# Side chains at a glutaredoxin–minibinder interface

The target is a glutaredoxin domain-containing protein from the Terrabacteria group.

Target sequence: MRKKWPEIIMYSRPLCSDCIRSKNFLENNHIPFKEINILENPSAKKDMKKINNGRESVPTIIINNNTVVIEPTNYELMAGITKELKITEQNN

Starting binder: GKKTKDQRITEAINDMNAKIEVEMPLIIKELSKTLGPAEIQMSMRFIKAAAWEKFVGGFMRKLIAIEDDPN

Predicted complex (target, then binder):
Amino acid sequence: MRKKWPEIIMYSRPLCSDCIRSKNFLENNHIPFKEINILENPSAKKDMKKINNGRESVPTIIINNNTVVIEPTNYELMAGITKELKITEQNN
Amino acid sequence: GKKTKDQRITEAINDMNAKIEVEMPLIIKELSKTLGPAEIQMSMRFIKAAAWEKFVGGFMRKLIAIEDDPN
């Protein structure tokens, strides 16, 4: 596991073009993440809905258990990641 | 004193934002050939993302270099 990237969890489902876009961005830039398929994990779906005010919007991406981005552009996703990188460097 | 990693990350972000500010009008000018102002306004999130993606490779290399610095 690379020490320089914050922890990234992506809630997703099959046949989700926005999910594919975010996944491709992370993979092409070699940023590690965990993907949770909400159709296969009802408890994870429930947790995601709490984040989304009862909605099932995918992708929902949580960074360092702190920053949440919902259906982001790649710019918005990387901005969230960079925010968490800055927090880590401020605390070191 | 020496710049902290946080300061260097902030500088990388500011450099990227400056490049986006230069690029955004060029993309909007090109899109205006086929789209009206309302369509451009509705697409602004994605226009900004497109501008940013032109420079993301350089930005990522800067972030990696900052994190790999033993200081």

All structures and outcomes here are computational predictions about the interface, not measurements.

## Contacts along both binder helices

Step 1. The starting binder is the first template, the best design so far. What do the mutations I13Y and I64W do to it?

Result. The modelled interface deteriorates sharply. In the template, Ile13 on binder helix 1 rests against target Thr82, while Ile64 on helix 2 grazes target Lys4. The variant cannot be placed reliably, so crowding by the larger rings is only a guess.

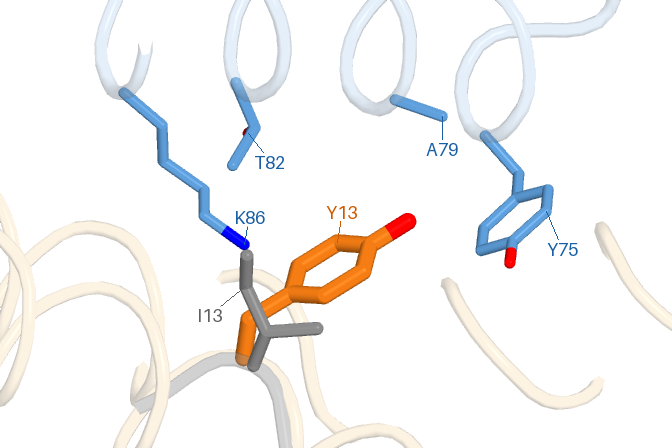
I13Y near target Tyr75, Ala79, Thr82 and Lys86, with the old side chain gray, the new one orange and target residues blue. Each close-up shows one of several predicted models, with close polar atoms joined by dashes; the text goes by what most predictions agree on, which may be fewer bonds.

Step 2. What follows from E53Q and E67R on helix 2?

Result. The pair comes out far behind in the prediction. Binder Glu53 hydrogen-bonds to target Asn74, and binder Glu67 lies against target Lys4, near the like-charged Glu89. Without a dependable pose for the variant, neither mutation can be singled out.

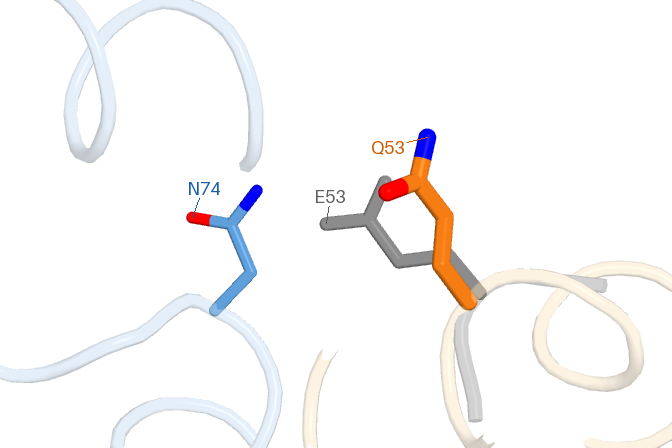
E53Q beside target Asn74, with the variant laid onto the template's pose.

Step 3. How does D6A on helix 1 fare?

Result. The modelled interface improves greatly, and this becomes the template. Binder Asp6 gives up a salt bridge to target Lys86 and a hydrogen bond to Gln90, while Ala6 nestles against target Glu89 and Gln90. Removing a negative charge near Glu89 may outweigh the lost bonds, and alanine also suits a helix.

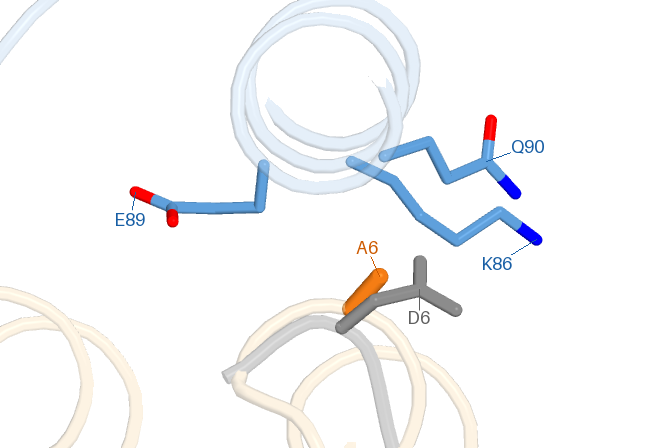
D6A with target Lys86, Glu89 and Gln90.

## The surface around target Met78

Step 4. What happens with M60F and L63E?

Result. They are expected to hurt badly, and no trustworthy pose emerges. Binder Met60 sits against target Trp5, Asn29 and Met78, and binder Leu63 brushes target Met78, Thr82 and Leu85. A rigid ring or a charge could fit this largely nonpolar patch poorly.

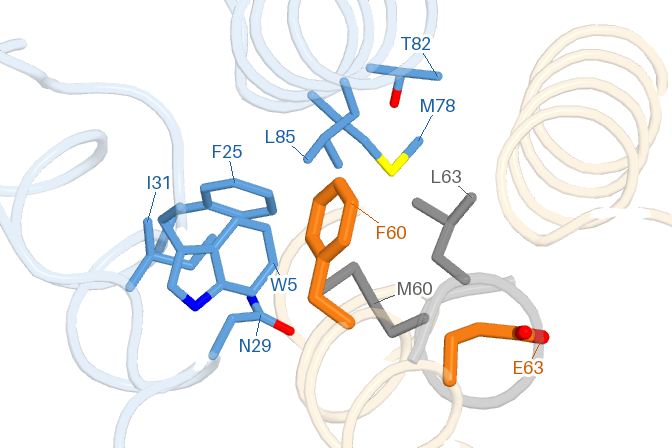
M60F and L63E among target Trp5, Asn29, Met78, Thr82 and Leu85.

Step 5. What about I13W with M16L on helix 1?

Result. The modelled interaction gets stronger, and both mutations join the template. Where Ile13 reaches only target Thr82, Trp13 also covers Tyr75, Met78 and Ala79. Binder Met16 skims target Tyr75, whereas Leu16 has no lasting contact, and binder Thr10 loses its hydrogen bond to target Lys86. The broad indole ring is a plausible cause, though it is not tested alone.

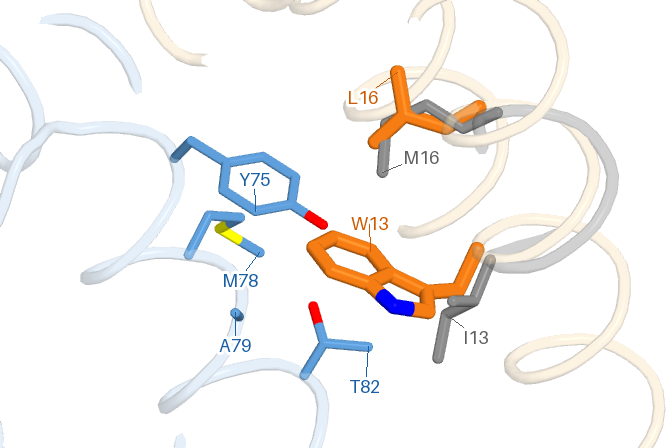
I13W and M16L with target Tyr75, Met78, Ala79 and Thr82.

## The target's stretch from Glu71 to Glu76

Step 6. How does the template respond to A6G and R45Y?

Result. The modelled interaction gets much weaker. On helix 2, Arg45 hydrogen-bonds to the backbone of target Glu71 and forms a salt bridge with Glu76. Tyr45 does neither, and binder Phe46 and Ala49 leave target Thr73. Gly6 hardly reaches target Glu89 and may also loosen its helix.

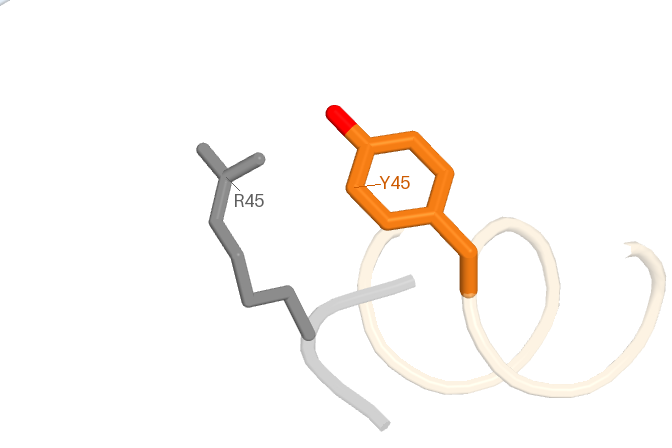
R45Y, with the old binder laid onto the new pose and no target residue close enough to draw.

Step 7. What does K48L do by itself?

Result. It falls far behind in the prediction. Binder Lys48 lies along target Tyr75, while Leu48 finds no steady partner. Binder Arg45 and Phe46 lose their contacts too, despite new packing elsewhere on target Met78 and Thr82. Lysine's reach and charge may suit the aromatic ring and hold this region in place.

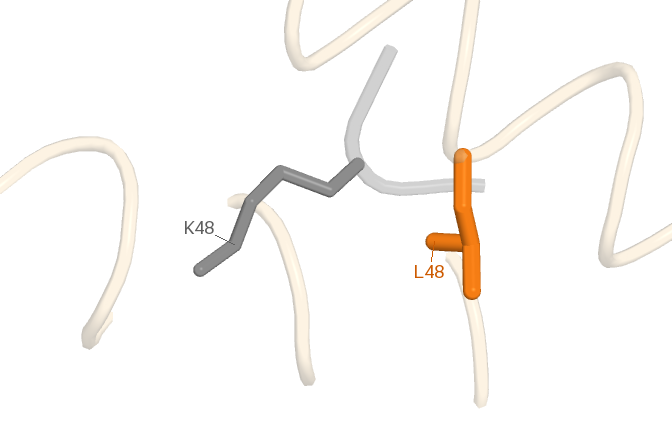
K48L, with the old binder superimposed on the new pose and no target residue within drawing range.

Step 8. And F46S?

Result. The prediction is essentially unchanged, so the template stays. Binder Phe46 touches target Thr73 and Ser46 does not, suggesting that this contact is dispensable.

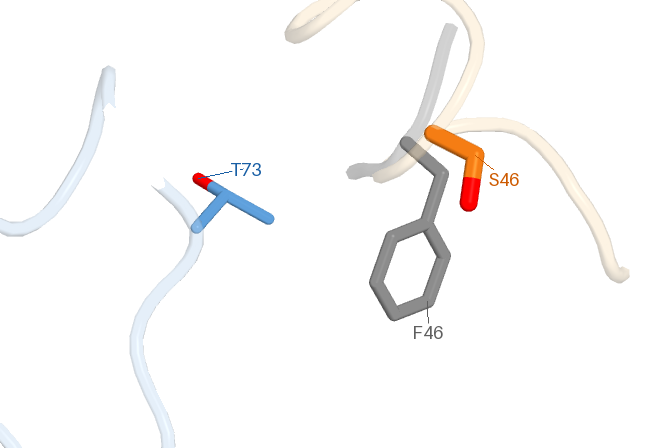
F46S beside target Thr73.

Step 9. Where do A6Q and W52N lead?

Result. The modelled interface deteriorates severely, leaving no reliable placement. Binder Trp52 fits among target Phe25, Asn74, Tyr75 and Met78, a space that small, polar asparagine probably cannot fill. Replacing binder Ala6 beside target Glu89 and Gln90 may also contribute.

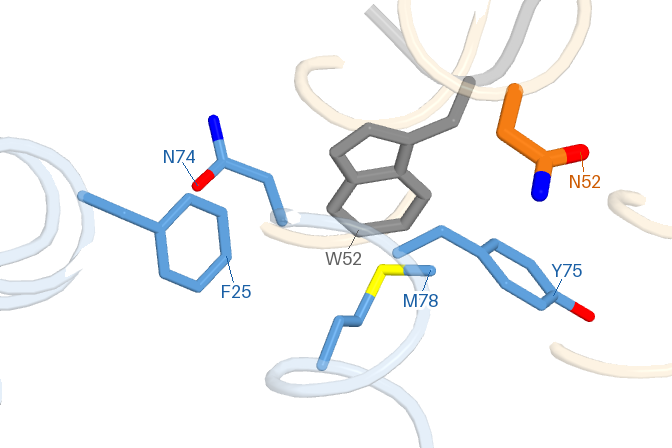
W52N among target Phe25, Asn74, Tyr75 and Met78.

## Around the target's chain ends and Thr73

Step 10. What is the effect of K5N with E67R?

Result. The prediction stays about level, and neither is kept. Binder Asn5 touches target Glu89 as Lys5 does, while Arg67 trades Glu67's proximity to that acid for packing against target Lys3, Lys4 and Trp5. This tolerance casts suspicion on E53Q in step 2, although the template differs.

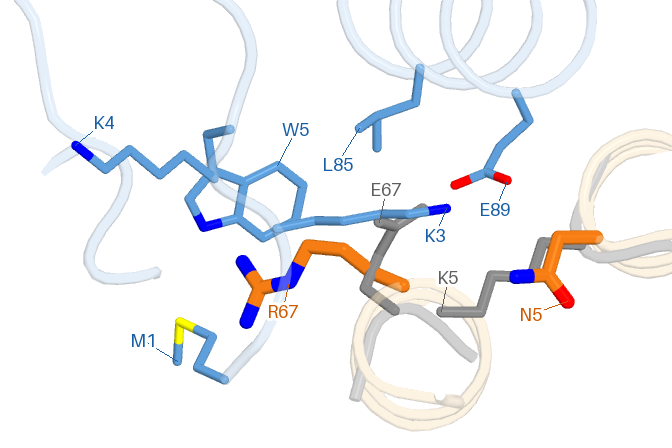
E67R and K5N with target Lys3, Lys4, Trp5 and Glu89.

Step 11. How do T10I and F59P compare with the template?

Result. They are expected to hurt greatly. Binder Thr10 only grazes target Lys86, whereas Ile10 meets Leu85, Lys86 and Glu89. However, Pro59 loses Phe59's contact with target Met78, and the binder shifts. Proline lacks a backbone NH and may distort helix 2.

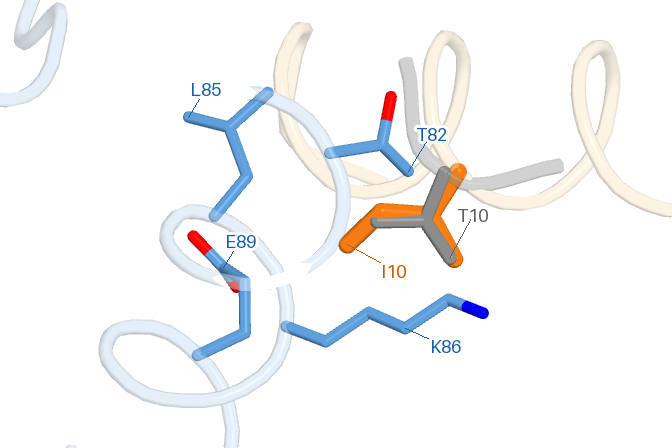
T10I near target Thr82, Leu85, Lys86 and Glu89, with the old binder laid onto the new pose.

Step 12. What comes of A6T and F46Y?

Result. The modelled interface holds about steady, and the template is retained. Thr6 swaps alanine's packing for a hydrogen bond to the backbone of target Gln90, while binder Ile9 leaves target Leu85. Tyr46 meets target Thr73 as phenylalanine does.

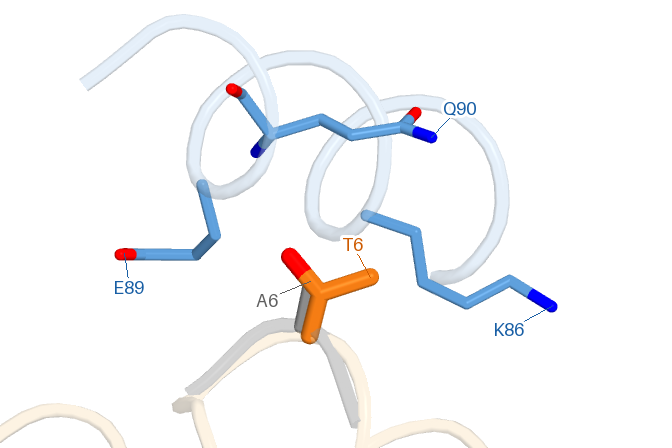
A6T with target Lys86, Glu89 and Gln90.

Step 13. What about A6N and R45K?

Result. The modelled interaction becomes far weaker. Lys45 keeps arginine's bonds to target Glu71 and Glu76, and Asn6 leaves target Gln90 but hydrogen-bonds to the backbone of Lys86. Binder Ile9 and Phe46 lose target Leu85 and Thr73, respectively. These modest changes do not explain so large a drop.

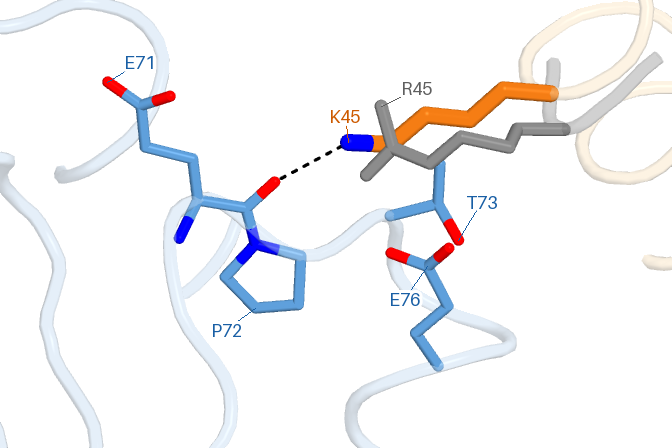
R45K with target Glu71, Pro72, Thr73 and Glu76.

## The face of binder helix 2

Step 14. How do W52F and E67H fare?

Result. They come out ahead in the prediction and enter the template. Phe52 keeps tryptophan's target partners, Phe25, Asn74, Tyr75 and Met78. His67 removes a negative charge near target Glu89, hydrogen-bonds to the backbone of Arg2 and leans on Lys4. Binder Val56, Phe59 and Met60 gain packing, suggesting a closer fit that either mutation could produce.

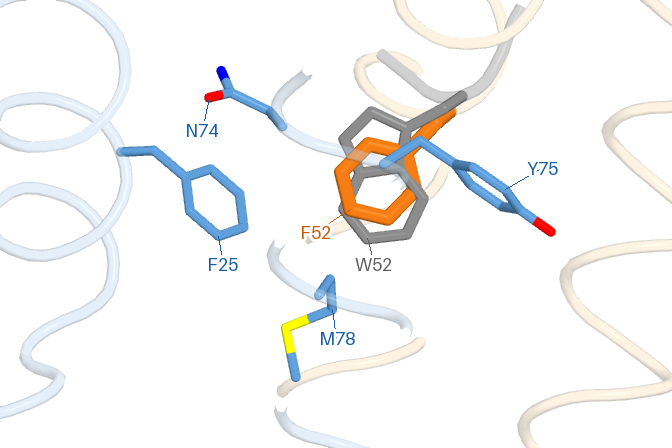
W52F among target Phe25, Asn74, Tyr75 and Met78.

Step 15. What do A49H and F59Q change?

Result. The modelled interface deteriorates. His49 adds target Asn74 to alanine's contact with Thr73, but Gln59 gives up Phe59's hold on target Met78 and Thr82. Binder His67 also loses its partners. The missing nonpolar packing may outweigh the new contact.

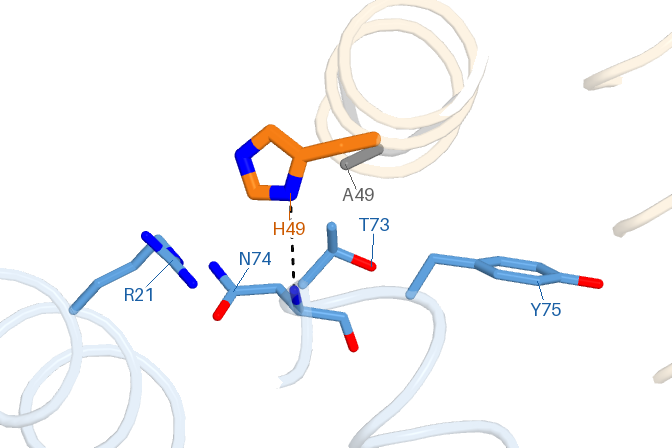
A49H near target Arg21, Thr73, Asn74 and Tyr75.

Step 16. What happens with K48R and H67L?

Result. The prediction scarcely moves, and neither is carried forward. Arg48 stays on target Tyr75, consistent with a preference for a long, positive side chain. Leu67 exchanges the hydrogen bond to target Arg2 for added packing on Trp5 and Leu85. Binder Asp68 gains a salt bridge to target Lys4, while binder Phe59 loses target Thr82, so the changes may cancel.

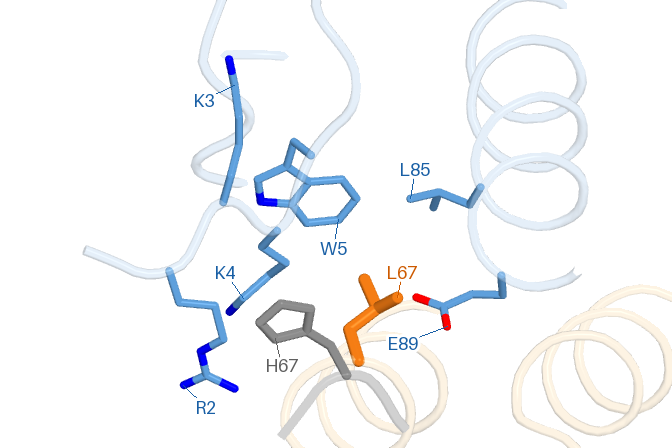
H67L with target Arg2, Lys4, Trp5 and Leu85.

Step 17. What follows from W13I and F52T?

Result. The pair lands far behind in the prediction. Ile13 retains only target Thr82, and Thr52 keeps target Tyr75 and Met78 but loses Phe25 and Asn74. Replacing both rings probably leaves this surface poorly covered, though their shares cannot be separated.

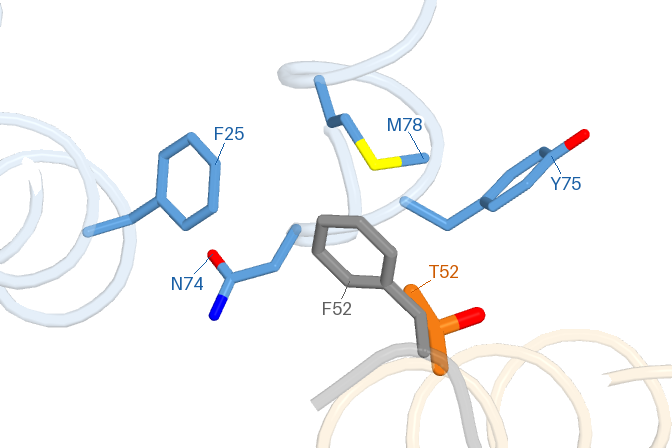
F52T among target Phe25, Asn74, Tyr75 and Met78.

## The whole interface

The best design is the template from step 14. It carries D6A, I13W, M16L, W52F and E67H, has a confidently modelled interface, and comes out far ahead of the start in the prediction.

Final binder: GKKTKAQRITEAWNDLNAKIEVEMPLIIKELSKTLGPAEIQMSMRFIKAAAFEKFVGGFMRKLIAIHDDPN

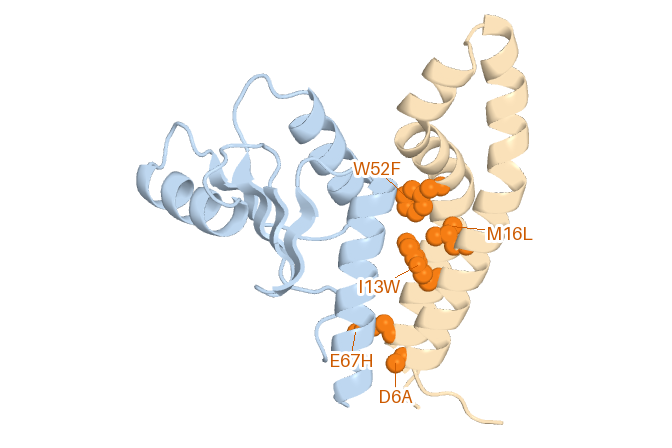
The final complex, with the target pale blue, the binder pale orange and side chains that differ from the start as orange spheres.

The predictions favor a binder that covers target Phe25, Tyr75, Met78 and Thr82 with aromatic side chains: tryptophan at 13, and phenylalanine at 52 and 59. Binder Met60 and Leu63 extend this nonpolar face to target Trp5. Toward the target's loop, the favored designs keep Arg45 against target Glu71 and Glu76, lysine or arginine at 48 against target Tyr75, and Glu53 against target Asn74. Binder position 6 does best small and uncharged, as alanine or threonine, while 46 and 67 accept varied side chains.

The predictions disfavor aspartate at binder position 6 and leucine at 48, each isolated by a single mutation. Paired mutations argue, less certainly, against small polar residues at 52, proline or glutamine at 59, a ring at 60 together with a charge at 63, and replacing Arg45, even with lysine.